Designing a minibinder against a Geobacillus anti-sigma factor antagonist

This site on the Geobacillus anti-sigma factor antagonist posed a mixed chemical problem. Its helices placed leucine, valine and aromatic side chains beside lysine, arginine and glutamate, and burying hydrophobic surface can be costly when it also strips water from nearby charges. All structures and binding outcomes here were computed rather than measured.

Target sequence: MKQHRLSFELEMVVERAYECIKLTGRLAYDTQLAAEQKLATAVAAVKRCLVVVDVSGLRFLDSTGLALLVRFFKQIVSESRAMAIVVRDNAAIEKILRMAKLDRLLPIVGDEQQLLSLAPPSSFDHISQEALYSAWRQRSS

Starting 72-residue binder: MSLKWKLIRLLLKEKPKDLEELVKIARKFFEENGVDPKKVDDAVKEFKKSTSHSYSPAYLDFAYVVIVLAVD

The predicted pose of the binder on its target:
């Protein structure tokens, strides 16, 4: 309980159509060094074009954490990959992401299936960030 | 490709190392594409007012977002 309040954990899971990166704990100034290193390692290990960052397990997110997510986004897109965020049952974190306007750069969804329904499964092997975002915005409007 | 995504792509290629360089590239892009470059200046001005940690490692990443979104 108390010992996990100041930790940050990252797990990578390779799925058929996407890479899932699950974040738990605190993504914030007090976990910045560990989070920065783990996110950088994750970028180097990504094998899929579509990267889904699942932030449902974050208990705390501040401006430092938001900046690390932007840096990760920049790294993913610079490698010709695409990124989306899943935030399941975590209204506090979802609100922070939207107040930071990340929903104007990448999809923010409550379930991975909302992403996978946007296009045929094979298209996710070569989807660009713009194509992913445009498909999501078209479906959401 | 929309202007926002063209600017994102340009900035990822140029890899500006500080705010001055980032602003310079963005202003030129705005001018070349018929968007008022003052929008970059206004976005940066507003960003600086709201940022309590102007010298943090995250500063440039936030400026990137603010400037990219100013193209619209």
């Amino acid at each position: 309980m108390k010992q996990h309040r100041l930790s940050f954990e990252l797990e990578m899971v390779v799925e058929r159509a996407y890479e899932c990166i699950k974040l738990t704990g605190r993504l914030a100034y007090d976990t910045q060094l560990a989070a920065e290193q783990k996110l950088a390692t994750a970028v180097a290990a990504v094998k899929r074009c579509l990267v889904v960052v699942d932030v449902s397990g974050l208990r705390f997110l501040d401006s430092t954490g938001l900046a690390l997510l932007v840096r990760f986004f920049k790294q993913i897109v610079s490698e010709s990959r695409a990124m989306a965020i899943v935030v399941r049952d975590n209204a506090a974190i979802e609100k922070i992401l939207r107040m930071a306007k990340l929903d104007r750069l990448l999809p923010i969804v409550g379930d991975e299936q909302q992403l996978l329904s946007l296009a045929p499964p094979s298209s996710f092997d070569h989807i660009s960030q713009e194509a992913l975002y445009s498909a999501w915005r078209q479906r959401s409007s | 490709m929309s202007l926002k995504w063209k600017l994102i792509r340009l900035l990822l290629k140029e890899k500006p190392k500080d705010l001055e360089e980032l602003v310079k590239i963005a202003r030129k892009f705005f001018e070349e594409n018929g968007v008022d470059p003052k929008k970059v200046d206004d976005a940066v001005k507003e960003f600086k007012k709201s940022t309590s940690h102007s010298y943090s490692p995250a500063y440039l990443d936030f400026a990137y977002v603010v400037i990219v979104l100013a193209v619209d």

The binder engaged mainly through helices 1 and 4. Edited positions always belong to the binder, and the residues they touched to the target.

The first mutant changed V to M at position 65 and V to I at position 68 in helix 4. V65 had rested against target V70 and L105, while V68 grazed L105. Binding-wise, it was predicted to be about unchanged, so the start remained the running best. M65 also reached L102, but binder F62 lost L66, perhaps cancelling any gain.

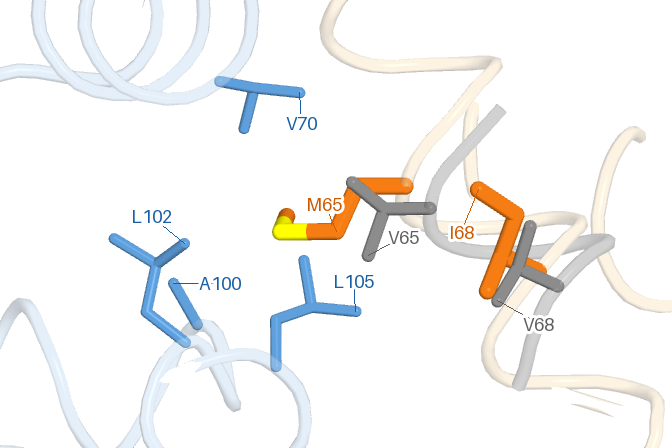
V to M at position 65 and V to I at position 68 near target V70, L102 and L105, with old side chains gray, new ones orange and target residues blue. Each close-up shows one of several predicted models, with close polar atoms joined by dashes; the text follows the consensus of the predictions, so the two can differ.

Next came M to Q at position 1, P to D at position 57 and V to R at position 68. M1 had touched E130, P57 made a backbone hydrogen bond with R71, and V68 skimmed L105. Predicted binding deteriorated sharply. No reliable pose emerged, leaving the cause unclear.

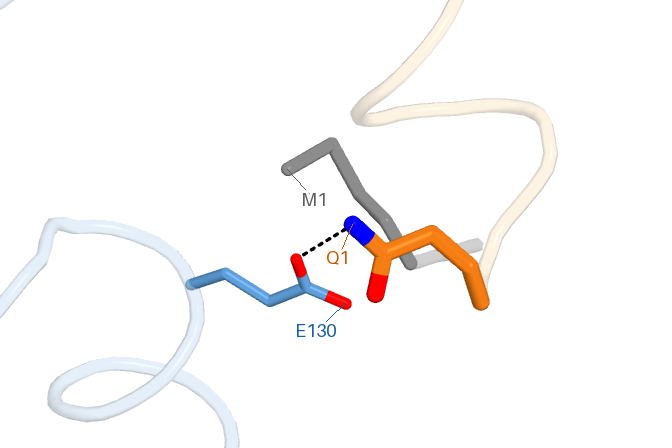
M to Q at position 1, beside target E130.

The third mutant combined M to S at position 1, L to I at position 12 and F to H at position 62. M1 had met E130, L12 in helix 1 lay against K74, V77 and S78, and F62 covered S63, L66 and A67. Introducing these edits raised predicted binding, making this the running best. I12 kept the same neighbours, while H62 left L66 and hydrogen-bonded to the S63 backbone. Binder residues 1 and 2 released E130, which formed a salt bridge with binder R9. The new polar pairings may have helped, though no edit was isolated.

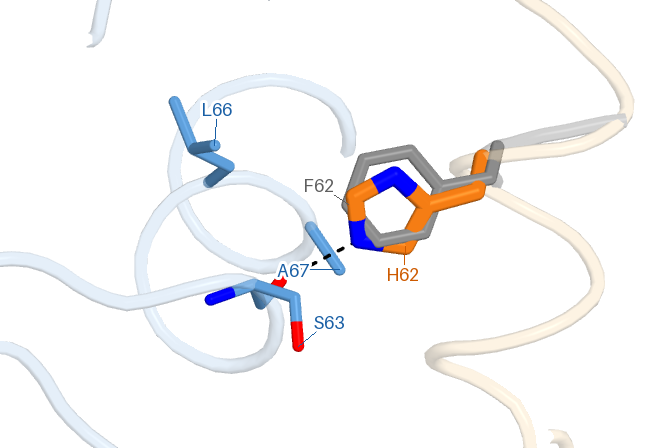
F to H at position 62, beside target S63, L66 and A67.

Onto that design went I to L at position 8 and Y to F at position 64. I8 had only brushed L105, and Y64 lay against K74. Modelled binding improved, and this mutant became the running best. L8 reached F73, F64 added V70, and binder H62 and L69 picked up L66 and L105, respectively. Together, the edits probably seated both helices better on the hydrophobic surface.

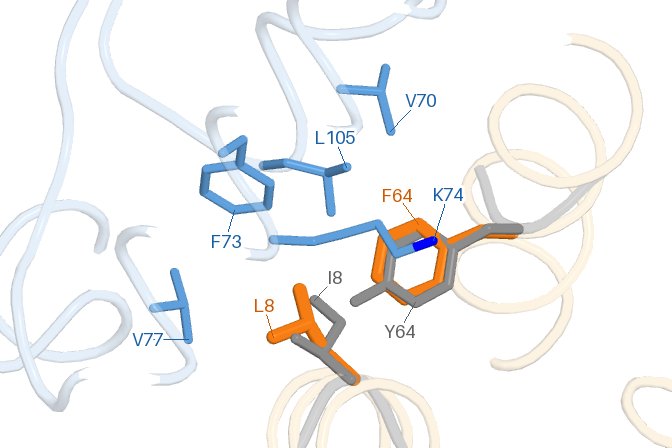
Y to F at position 64 and I to L at position 8, near target V70, F73 and K74.

The fifth mutant changed K to Y at position 4, W to L at position 5 and F to W at position 64. K4 had hydrogen-bonded to the R104 backbone, W5 nestled among L105, Q129, E130 and Y133, and F64 spanned V70 and K74. For this mutant, computed binding deteriorated. Y4 still engaged R104 and L5 kept the tryptophan's partners, but W64 moved to L105, which binder V65 lost. The larger ring may have disturbed helix 4's packing.

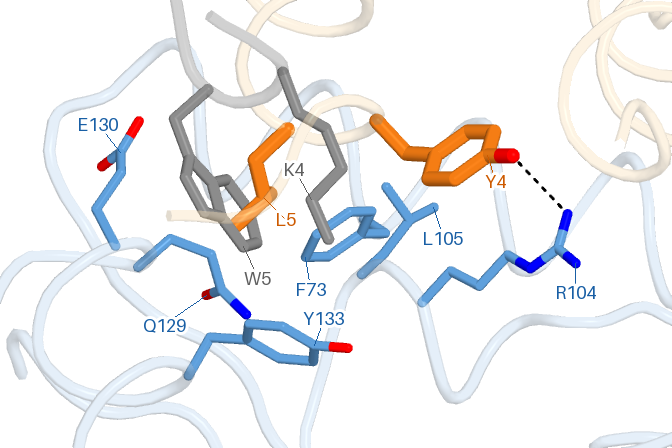
W to L at position 5 and K to Y at position 4, near target R104, L105 and Y133.

Then came W to F at position 5, K to R at position 6 and D to S at position 18. Only W5, in its niche beside L105 and Y133, had held steady contacts. These edits were predicted to leave binding essentially intact, and were not kept. F5 retained the same partners and binder K4 gained L105, suggesting that a smaller ring sufficed.

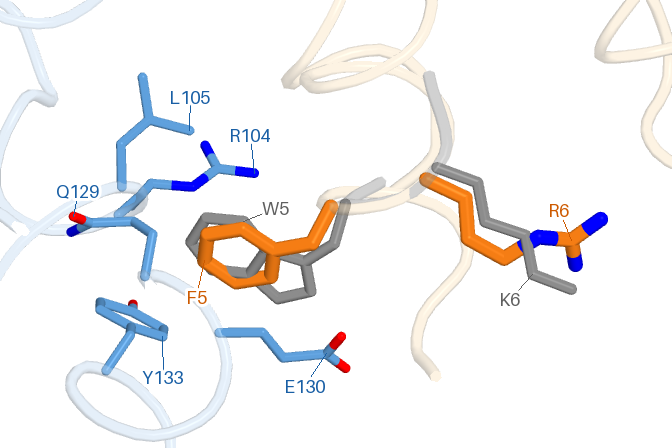
W to F at position 5 and K to R at position 6, near target L105, E130 and Y133.

The seventh mutant paired W to F at position 5, in that niche, with S to T at position 50, a helix 3 site without lasting target contact. Binding-wise, the prediction was about level with the running best. F5 again filled in, and K4 gained L105 while F64 lost V70, possibly an even trade.

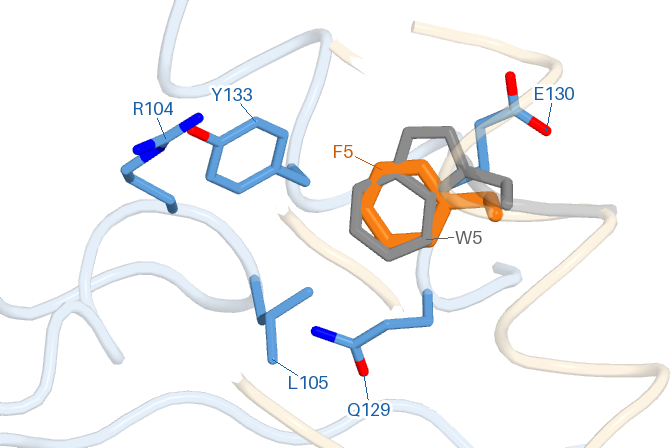
W to F at position 5, among target L105, Q129, E130 and Y133.

The eighth changed W to Y at position 5, D to Y at position 61 and H to Q at position 62. W5 had occupied its niche, D61 lay against A67, V70 and R71 and formed salt bridges with R71 and K74, and H62 held S63 and L66. Predicted binding deteriorated greatly. Y5 hydrogen-bonded to the L105 backbone but lost Y133, Y61 hydrogen-bonded to R71, and Q62 merely grazed S63. The new hydrogen bonds probably could not repay the lost salt bridges and histidine contacts.

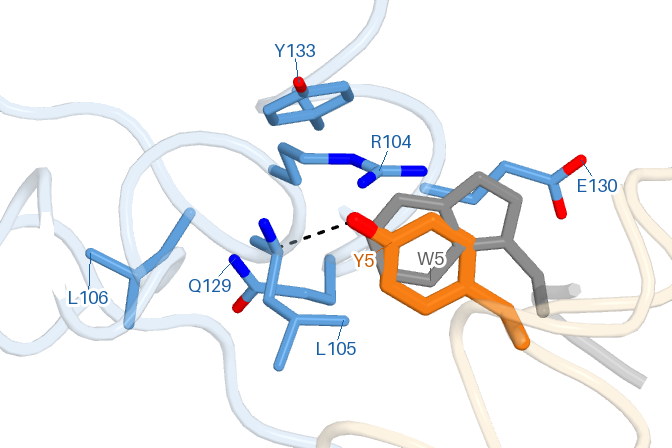
W to Y at position 5, near target L105, Q129, E130 and Y133.

Next, W to F at position 5, beside L105 and Y133, accompanied K to E at position 45, which had no stable target partner. Introducing them left modelled binding much as it was. F5 preserved the niche contacts and E45 stayed unengaged, so the charge reversal apparently mattered little.

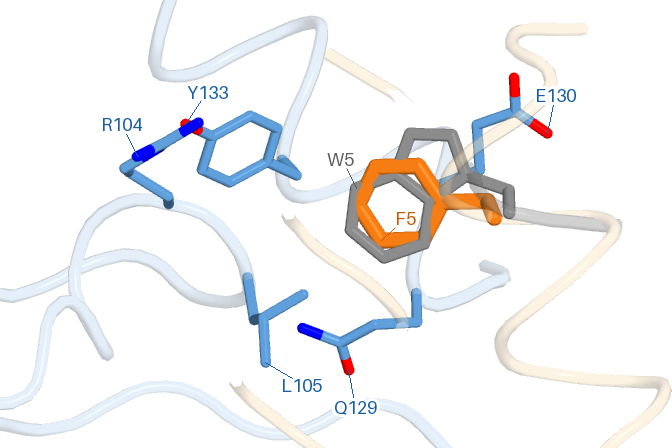
W to F at position 5, with target R104, L105 and Y133.

The tenth mutant made D to Y at position 61 and F to D at position 64. D61 had paired with R71 and K74, and F64 covered V70 and K74. Binding was predicted to be severely impaired. D64 formed a salt bridge with K74, but Y61 only skimmed A67, and H62 lost S63 and L66. Evidently a carboxylate one turn along was no substitute for the original arrangement.

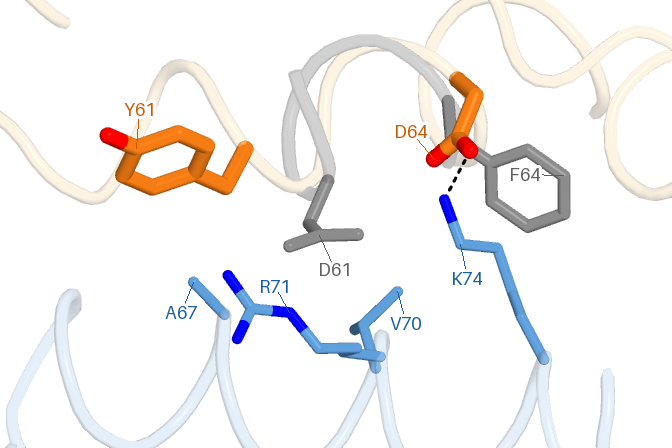
D to Y at position 61 and F to D at position 64, near target V70, R71 and K74.

Another mutant changed D to L at position 61, the partner of R71 and K74, and L to E at position 69, which had leaned on K101, R104 and L105. Computed binding deteriorated steeply. L61 touched only V70, E69 paired with R104, and the pose shifted, parting R9 from E130 and H62 from S63. The new salt bridge seemingly could not replace those lost.

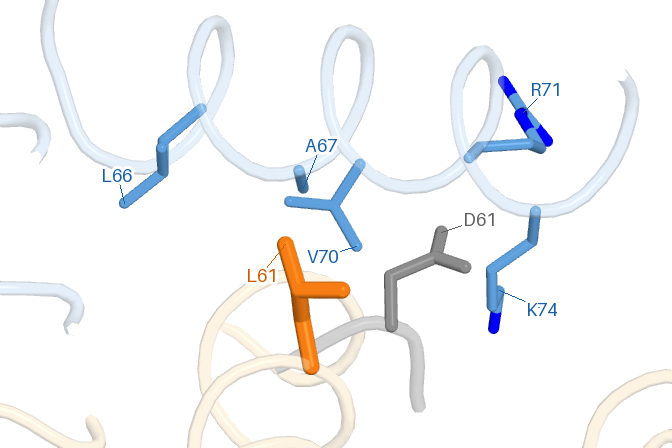
D to L at position 61, near target V70, R71 and K74.

The twelfth carried L to Y at position 8, R to M at position 9 and I to F at position 12. L8 had met F73, R9 paired with E130, and I12 touched K74, V77 and S78. Introducing these edits drastically lowered predicted binding. Crowding and a lost charge pair were plausible causes, but there was no dependable pose to check.

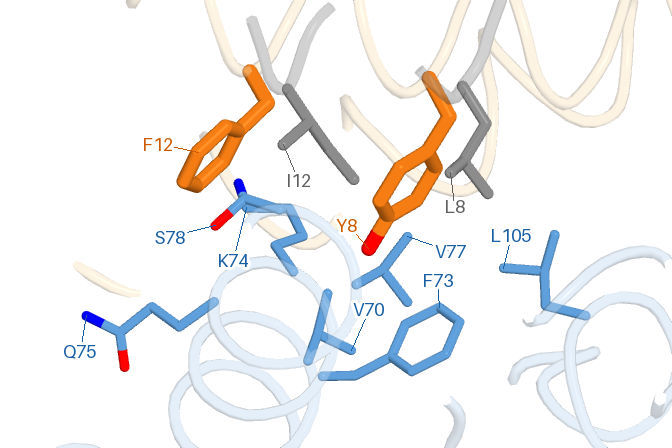
I to F at position 12 and L to Y at position 8, near target F73, K74 and V77.

The next mutant joined W to F at position 5 with S to P at position 54 and Y to S at position 55. W5 had filled its niche, while the other two sat in a loop without steady contacts. Predicted binding was roughly unchanged. F5 kept the same neighbours and the loop stayed uninvolved, which probably explained the tolerance.

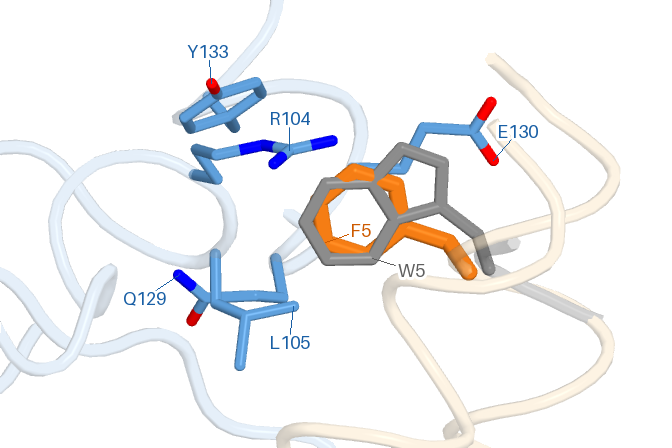
W to F at position 5, beside target Q129, E130 and Y133.

The fourteenth changed W to R at position 5, L to F at position 8 and H to Y at position 62. These had contacted the L105 niche, F73, and S63 and L66, respectively. For this mutant, modelled binding fell far below the running best. R5 retained only E130, F8 added V77, Y62 moved to A67 and A100, and binder K4 approached the like-charged R104. Lost aromatic packing, the missing S63 bond and repulsion may all have contributed.

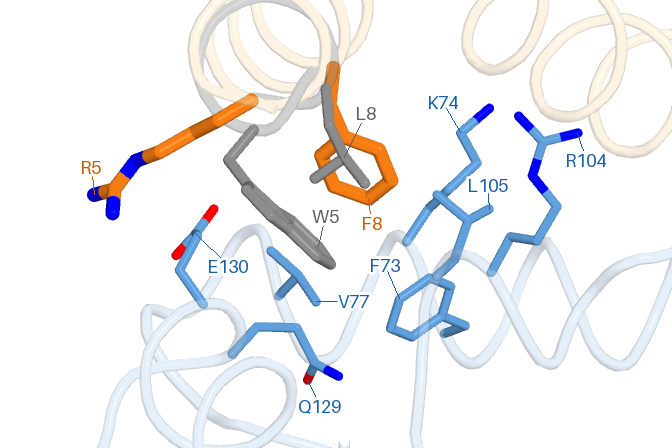
W to R at position 5 and L to F at position 8, near target F73, L105 and E130.

Then came W to P at position 5, D to W at position 61 and H to T at position 62, replacing the partners of the niche, the R71 and K74 pair, and S63. These edits lowered predicted binding severely. No trustworthy pose was available to explain it, although proline can disrupt a helix and tryptophan cannot form salt bridges.

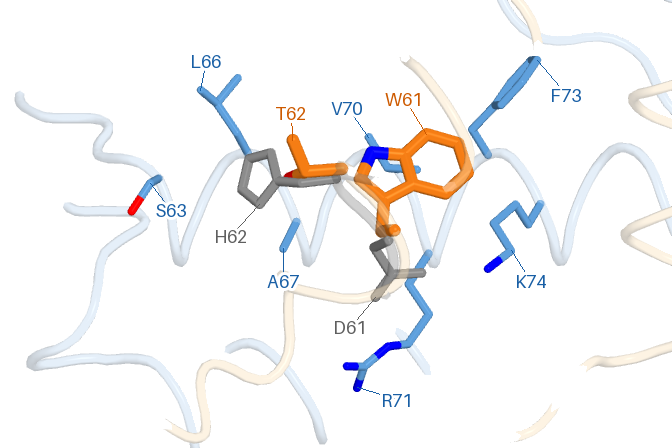
D to W at position 61 and H to T at position 62, laid onto the earlier design's pose near target S63, R71 and K74.

The sixteenth mutant made K to T at position 4, W to R at position 5 and D to E at position 61. The old residues had held the R104 backbone, the niche, and R71 and K74. Binding-wise, it was predicted to be greatly impaired. T4 and R5 made no lasting contacts, and the shifted pose put E61 near the negatively charged target D62. Losing helix 1 contacts may have driven the shift, so glutamate alone could not be blamed.

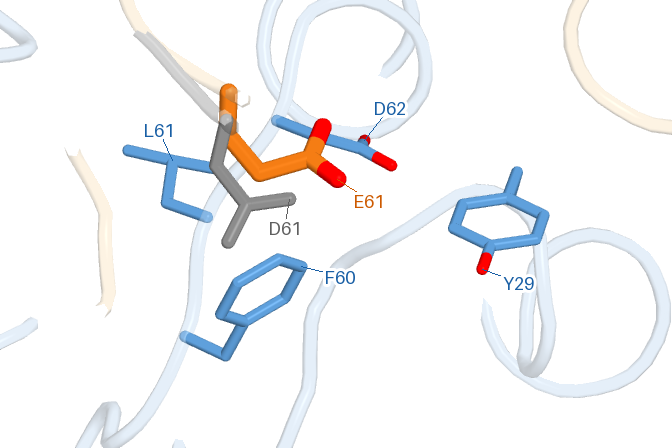
D to E at position 61, with the old binder laid onto the new pose near target Y29, F60, L61 and D62.

The overall best was the fourth mutant, predicted to bind far better than the start, with a confidently modelled interface. Its accumulated edits gave the binder S1, L8, I12, H62 and F64.

Final sequence: SSLKWKLLRLLIKEKPKDLEELVKIARKFFEENGVDPKKVDDAVKEFKKSTSHSYSPAYLDHAFVVIVLAVD

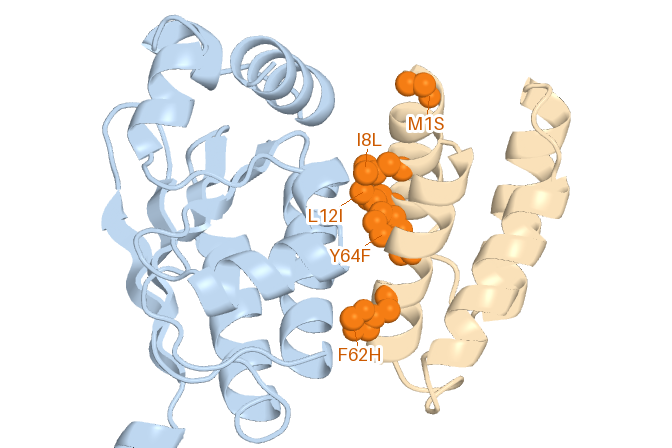
The final complex, with the target pale blue, the binder pale orange and side chains that differ from the start as orange spheres.

On binder helix 1, the predictions favored tryptophan or phenylalanine at position 5 against target L105 and Y133, leucine at 8 against F73 and isoleucine at 12 against V77, with K4 bonding to the R104 backbone and R9 pairing with E130. On helix 4, they favored aspartate at 61 for target R71 and K74, histidine at 62 for the S63 backbone, phenylalanine at 64 over V70 and K74, and nonpolar side chains at 65 and 69 beside L105.

Because edits came in groups, the warnings apply to combinations. Every mutant that replaced binder D61 or H62 was predicted to bind far worse, as were those with arginine or proline at 5 or aromatic rings at 8. The predictions favored snug hydrophobic packing with these polar partners kept in place, rather than extra bulk or relocated charges.